# A nanobody against a helix and loop surface of ImmR

The site on ImmR, an HTH-type transcriptional regulator from Urbifossiella limnaea, posed an awkward chemical problem. Much of it consisted of glycine and alanine, which offer little side chain to grip, and among them lay a tyrosine, a leucine and residues of opposite charge. Structures and binding effects alike were computed here, and none was measured.

The target sequence was: MVIVAKRKIRLWSGARLRTLREGAGYTQAELAAAVGIYPHEVSNYERGKTEPSFSVLVRIAEALRVSLSDFAPTGDGRIDEGGE

The starting nanobody was: QVQLVESGGGLVQPGGSLRLSCAASGFNIIYIIIGWFRQDPGKEREFVAALDGRNGSTAYADSVKGRFTISRDNAKNTLYLQMNNPKPEDTAVYYCAREGPGSGSNLYGGYAYWGQGTQVTVSS

A model of the two together, with the target as the first chain:
Amino acid sequence: MVIVAKRKIRLWSGARLRTLREGAGYTQAELAAAVGIYPHEVSNYERGKTEPSFSVLVRIAEALRVSLSDFAPTGDGRIDEGGE
Amino acid sequence: QVQLVESGGGLVQPGGSLRLSCAASGFNIIYIIIGWFRQDPGKEREFVAALDGRNGSTAYADSVKGRFTISRDNAKNTLYLQMNNPKPEDTAVYYCAREGPGSGSNLYGGYAYWGQGTQVTVSS
């Protein structure tokens, strides 16, 4: 993927995570169990209190069957990941 | 909470047609693999057809391919199964089902949420 260098793009948004989880119909506890984390961690990510590690974000993407780019803020968001 | 409510079952003559509906609530079908299974009393549930809501990919059991068509109406959050040219062996309770979290992109398995079922009977 070609990186757009003129603008910093946030890797993820707690609001987008909540939207994708709720759109799929999963509770925070169900998503947490599928990822192997605690429900309060999902809550904190969604509320912006903590940021998931890259490995956790990948597992969340896999559980929701989305790409990492789907977590970017609504609009013109991009993922700037080094390889994997 | 996730709910799947099947309807449209009933008695149909061989060679006729019937359309089943699955009204979904608590989630949006555009994010989800969702499909149809069927079951005779005393037997295991059998896969019939599935649709990946994100990309529109479909899969069918060999026994129904060419006769049944899975489709959806995203505005109504509803999945359909069009049953053309039904045969007596298609008689079963038909269930709507959707994937659970972490199921992957597997149209044939990983179904964790199920409806109550609707009876389809193909007369002789």
């Amino acid at each position: 993927m070609v990186i757009v260098a003129k603008r910093k793009i946030r890797l993820w948004s707690g609001a987008r995570l909540r939207t994708l989880r709720e759109g799929a119909g999963y509770t925070q506890a169900e998503l947490a169990a599928a990822v192997g984390i605690y429900p309060h961690e999902v809550s904190n990510y969604e509320r912006g209190k903590t940021e998931p590690s890259f490995s956790v974000l990948v597992r969340i993407a896999e559980a929701l069957r989305v790409s990492l780019s789907d977590f970017a803020p609504t609009g013109d968001g991009r993922i700037d990941e080094g390889g994997e | 909470q996730v709910q799947l409510v099947e309807s449209g079952g009933g008695l149909v003559q061989p060679g006729g047609s019937l359309r089943l509906s699955c009204a979904a609530s608590g989630f949006n079908i555009i994010y989800i693999i969702i499909g149809w299974f069927r079951q005779d009393p005393g037997k295991e549930r059998e896969f019939v057809a599935a649709l990946d809501g994100r990309n529109g990919s479909t899969a069918y059991a060999d026994s129904v391919k060419g006769r049944f068509t899975i489709s959806r109406d995203n505005a109504k959050n509803t999945l359909y199964l069009q049953m053309n040219n039904p045969k007596p062996e298609d008689t079963a309770v038909y269930y709507c089902a959707r994937e659970g979290p972490g199921s992957g992109s597997n149209l044939y398995g990983g179904y964790a949420y199920w409806g109550q079922g609707t009876q389809v009977t193909v007369s002789s």

Numbering is sequential along each chain, with no antibody scheme. Every replacement was in the binder, and each variant was built from and compared with the reference, the best design up to that point.

## CDR1 and the rim of the site

The first variant combined F27L, E99S and S105G, and was predicted to bind much more tightly. In CDR1, the binder's F27 had rested on target A24, whereas leucine lay against the loop residue G25. In CDR3, serine gave up the glutamate's packing and salt bridge with target R65, while position 105 only grazed that arginine before and after.

Binder R98 exchanged its hydrogen bonds to target A24 and Y26 for one to the G25 backbone and a salt bridge with E30. Binder I32 gained packing on target Y26, and binder Y31 lost its backbone hydrogen bond to R65. The interface seemed to have resettled, though this variant could not show which replacement was responsible. It became the reference.

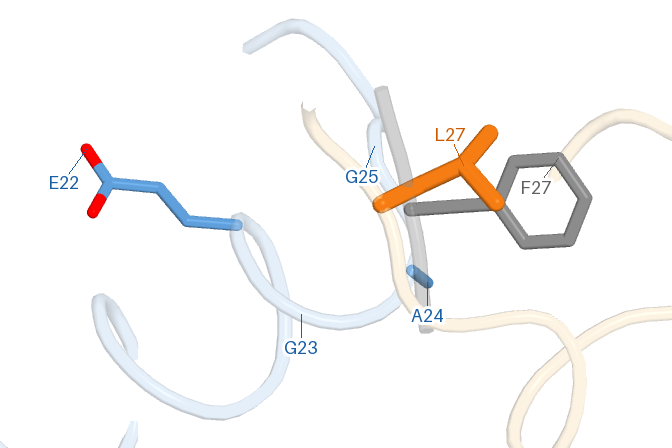
F27L beside target E22 to G25, with the old side chain gray, the new one orange and target residues blue. These views use one predicted model apiece and draw its polar contacts as dashes; the description keeps to bonds found in a majority of the models.

L27G with R54F had a strongly negative predicted effect, and no reliable binding mode emerged. Glycine removed the side chain covering target G25, and phenylalanine in CDR2 could not donate the arginine's hydrogen bond to the target R65 backbone. Either might have been at fault.

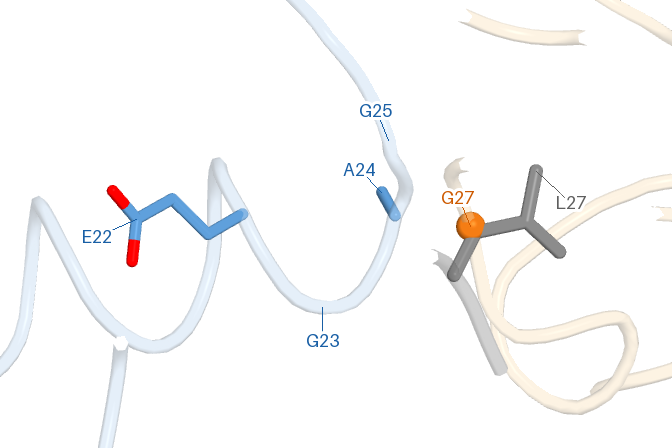
L27G beside target E22 to G25.

I33Y, in CDR1, was predicted to be very harmful. The isoleucine had hardly reached target R65; tyrosine packed against it, and new contacts appeared from binder Y31 and S99. However, binder D52 lost its salt bridge with R65, and binder I32 left target Y26. The larger ring probably displaced interactions worth more than those it added.

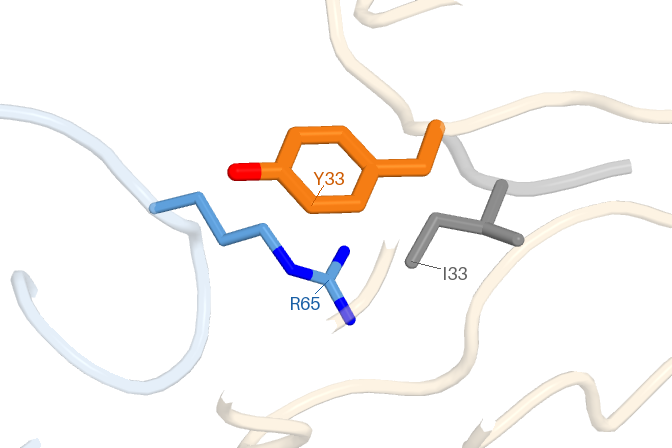
I33Y beside target R65.

## The CDR3 proline and the CDR2 edge

P101V was predicted to destabilize the complex severely. The proline had nestled among target Y26, E30, L31, A34 and A63, a largely nonpolar patch, and with valine the nanobody could not be placed convincingly. Valine is similar in size and also nonpolar, so the ring's shape or its restraint of the backbone probably mattered.

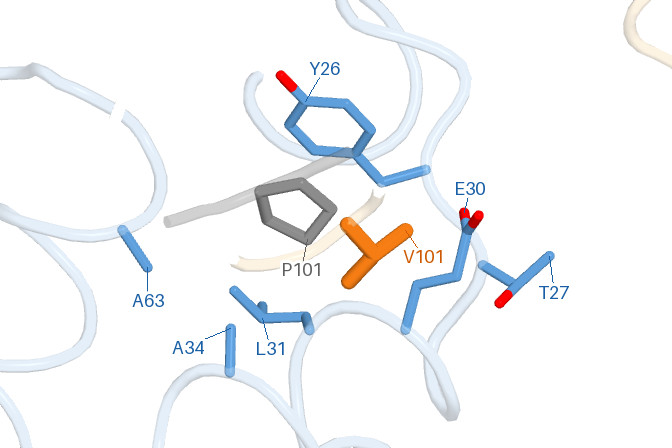
P101V laid onto the earlier pose, among target Y26, E30, L31, A34 and A63.

With R54I, the nanobody was predicted to bind more tightly. The binder's arginine had hydrogen bonded to the backbone of target R65, but also brought a positive charge close to another. Isoleucine packed on R65 instead, plausibly relieving repulsion and covering the hydrocarbon part of that side chain. This variant became the reference.

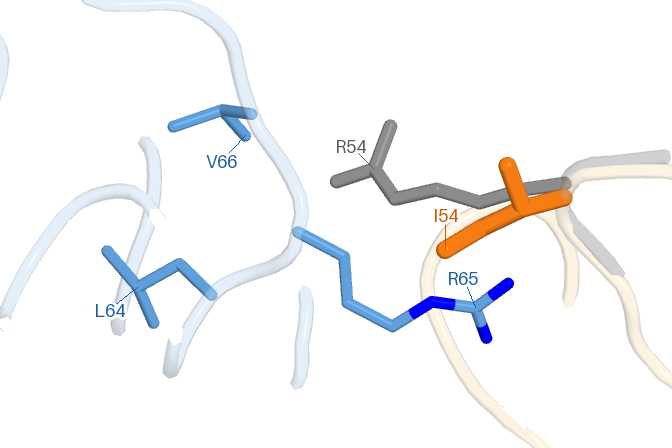
R54I beside target L64, R65 and V66.

## Contacts around the glycine and tyrosine loop

Pairing Y31E with S99I gave a strongly negative predicted effect, with no credible complex. Binder Y31 had covered target G23 and A24, which suit a flat ring and offer no countercharge for glutamate. Isoleucine added branched bulk where serine had only brushed target Y26. The two effects could not be separated.

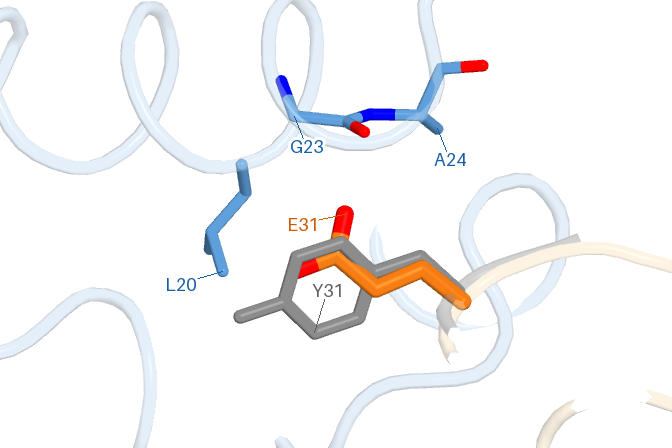
Y31E laid onto the earlier pose, near target L20, G23 and A24.

D52N and R98K together were predicted to weaken binding greatly, leaving the binding mode unresolved. Asparagine removed the charge that paired with target R65. Lysine kept its charge but lacked the broad guanidinium of binder R98, a residue that had hydrogen bonded to the target G25 backbone, packed on Y26 and paired with E30. Both salt bridges were thus put at risk at once.

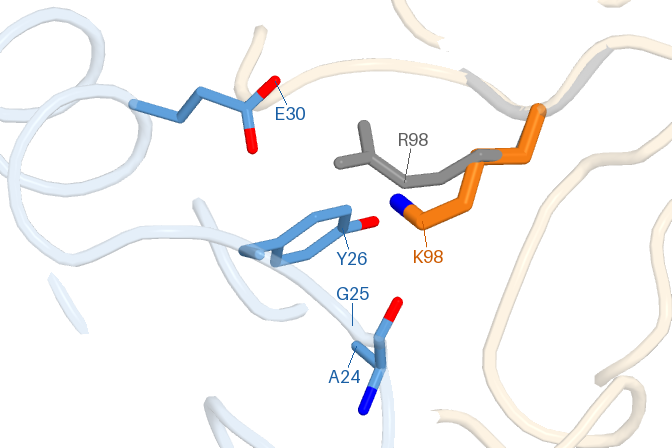
R98K laid onto the earlier pose, near target A24, G25, Y26 and E30.

G26Y with Y108R was predicted to be helpful. Binder position 26, in CDR1, only skimmed target E22 and G25 as either residue, and position 108, in CDR3, made no lasting contact. In the framework, binder Q3 gained a hydrogen bond to the target G25 backbone as V2 lost its packing there, and binder R98 stopped packing on target Y26. These contacts did not clearly explain the gain. Both replacements were carried into the new reference.

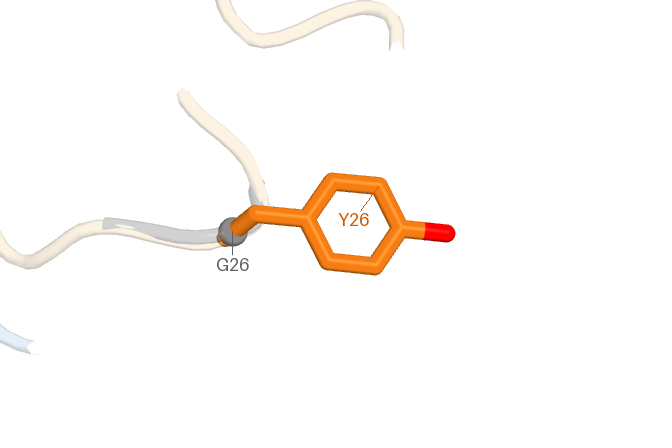
G26Y, with no target residue close enough to be drawn.

Restoring phenylalanine by L27F was predicted to make binding much weaker. Leucine had packed on target G25, but the ring only glanced off G23 to G25. Binder R98 shifted its hydrogen bond from the G25 backbone back to A24, while binder Q3 lost its bond to G25 and I32 its packing on target Y26. The starting contacts of binder V2 and Y113 returned. This single reversal suggested that leucine let the binder seat better on the loop, and that it had contributed to the first variant's gain.

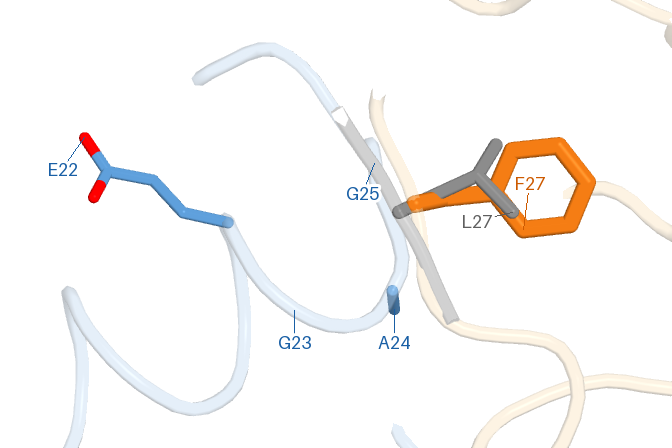
L27F beside target E22 to G25.

## The nonpolar patch and its flanks

P101I had a large negative predicted effect. Where proline had fitted between target Y26, L31 and their neighbours, isoleucine yielded no dependable pose. As with valine, hydrophobicity was apparently not enough.

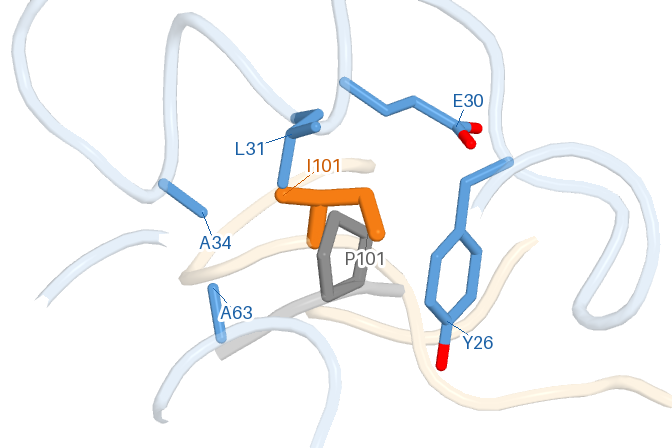
P101I laid onto the earlier pose, among target Y26, E30, L31, A34 and A63.

The combination of Y26I, I54M and S99R was predicted to destabilize the complex markedly. Binder position 26 stayed peripheral, methionine still packed on target R65, and the new arginine scarcely met target Y26. Binder Q3 and L27, however, lost their hold on target G25, although V2 and R98 regained some packing. Disturbance around G25 was a possible cause, but it could not be traced to one replacement.

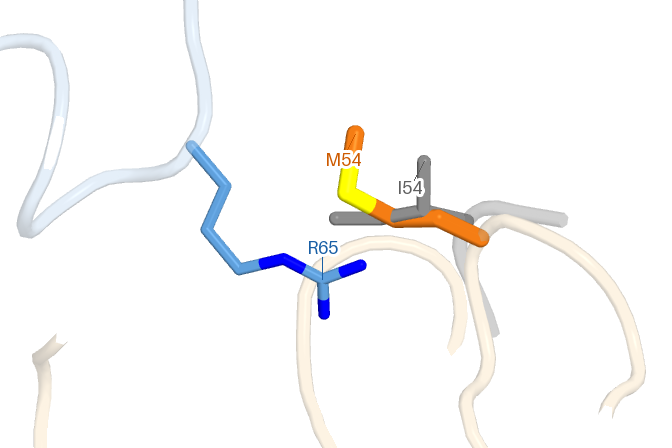
I54M beside target R65.

I32V, D52Q and S99W were together predicted to be very harmful, and no trustworthy pose was found. Valine shortened a side chain that had packed on target A24 and Y26, glutamine removed the charge facing target R65, and tryptophan put a large ring in place of a small serine. Any of them could have contributed.

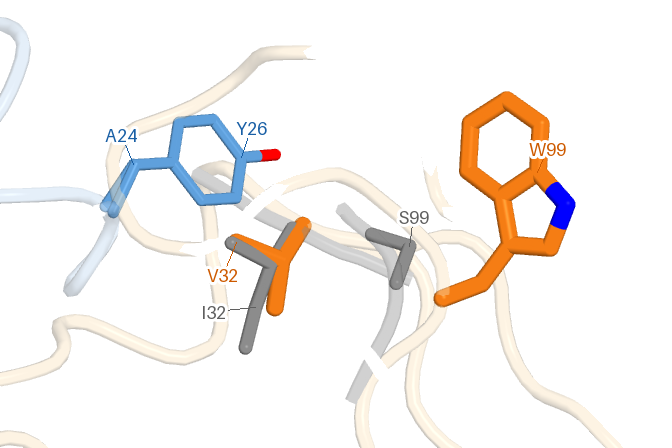
S99W and I32V laid onto the earlier pose, near target A24 and Y26.

For P101D, the predicted effect was strongly negative, without a convincing complex. Besides losing the proline ring, this replacement would have pushed a carboxylate onto the nonpolar patch and next to the like charge of target E30.

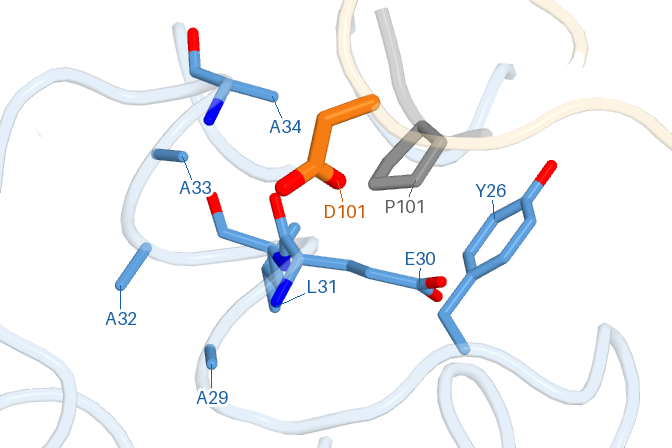
P101D laid onto the earlier pose, near target Y26 and A29 to A34.

A variant carrying L27E, N28D and S99V was predicted to bind far more weakly and had no well-defined pose. Binder L27 had packed on target G25, and N28 had made a main-chain hydrogen bond with target G23. Aspartate could in principle keep that bond, but the added acids may have been unwelcome near target E22. Valine at 99, where serine had made little contact, was a further unknown.

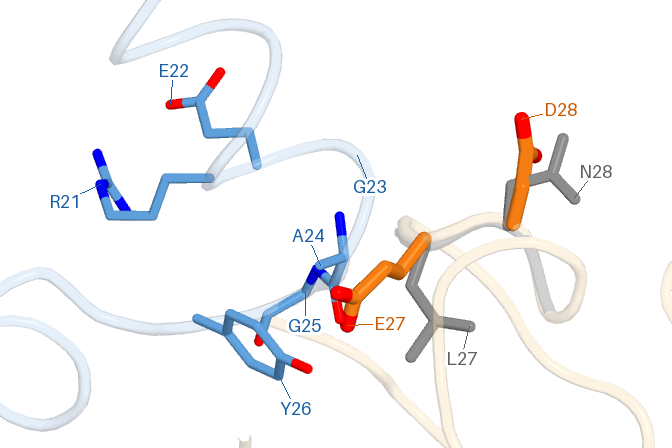
L27E and N28D laid onto the earlier pose, beside target R21 to Y26.

## CDR2 and CDR3 near the target arginine

P101S, G102P and G105E were jointly predicted to be severely destabilizing, and the binder could not be positioned reliably. Serine gave up the proline's fit on the patch. Binder G102 had made a main-chain hydrogen bond with target A63, and proline both lacks an amide hydrogen and restricts the backbone. Glutamate replaced a glycine that had just skimmed target R65. Their individual costs remained unknown.

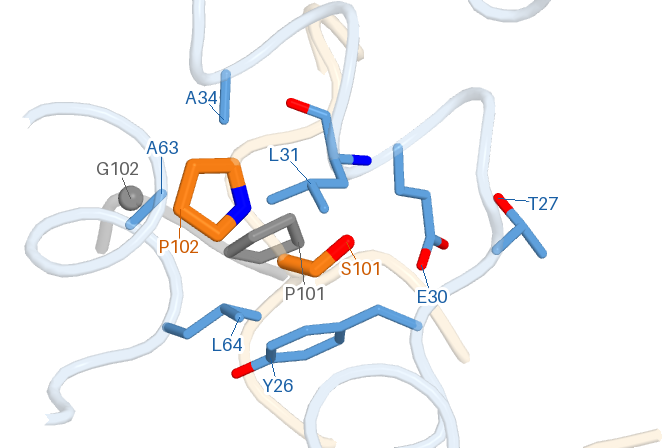
P101S and G102P laid onto the earlier pose, near target Y26, E30, L31, A34 and A63.

I54A was predicted to be harmful, though less so than the other rejected variants. Alanine hardly reached target R65, on which isoleucine had packed, and renewed packing of binder R98 on target Y26 did not compensate. Since both side chains are neutral, isoleucine's advantage seemed to include packing as well as the absence of charge.

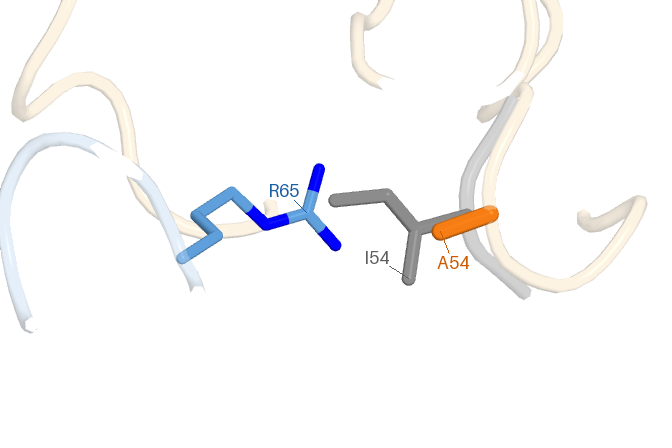
I54A beside target R65.

With S99I and P101R, binding was predicted to be much weaker, and no settled pose appeared. Isoleucine enlarged a side chain that had only brushed target Y26, while arginine brought a long, charged group to the patch that proline had occupied. The earlier results at 101 suggested that losing proline could have sufficed.

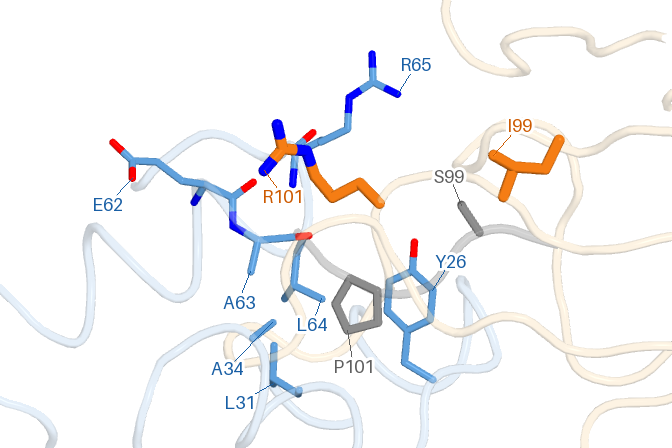
P101R and S99I laid onto the earlier pose, near target Y26, L31, A34 and E62 to R65.

## The complex as a whole

The best design carried G26Y, F27L, R54I, E99S, S105G and Y108R. It had a confidently modelled interface and was predicted to bind much more tightly than the starting nanobody.

Its sequence was: QVQLVESGGGLVQPGGSLRLSCAASYLNIIYIIIGWFRQDPGKEREFVAALDGINGSTAYADSVKGRFTISRDNAKNTLYLQMNNPKPEDTAVYYCARSGPGSGGNLRGGYAYWGQGTQVTVSS

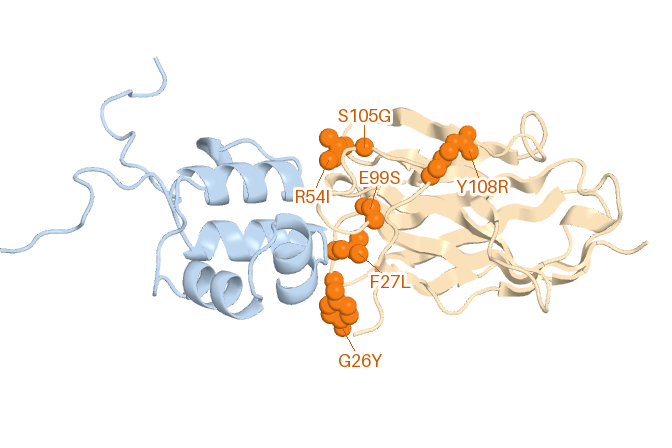
The final complex, with the target pale blue, the binder pale orange and the side chains that differ from the start as orange spheres.

The predictions favored proline at binder 101 on the patch around target Y26, L31, A34 and A63, followed by G102 bonding to the A63 backbone. Along target G23 to G25, they favored leucine at binder 27, with Y31 and I32 packing nearby and Q3, N28 and R98 supplying hydrogen bonds to the target backbone. Target R65 was best met by an acid at binder 52 and a sizeable aliphatic residue, isoleucine, at 54, while target E30 paired with binder R98. The support for N28, Y31, I32, D52, R98 and G102 came from contacts and combined replacements, so it was less direct.

The predictions argued against replacing P101, against phenylalanine at binder 27 or tyrosine at 33, and against arginine or alanine in place of I54. Added acids in CDR1 and larger residues in place of S99 also fared badly, though only ever alongside other replacements.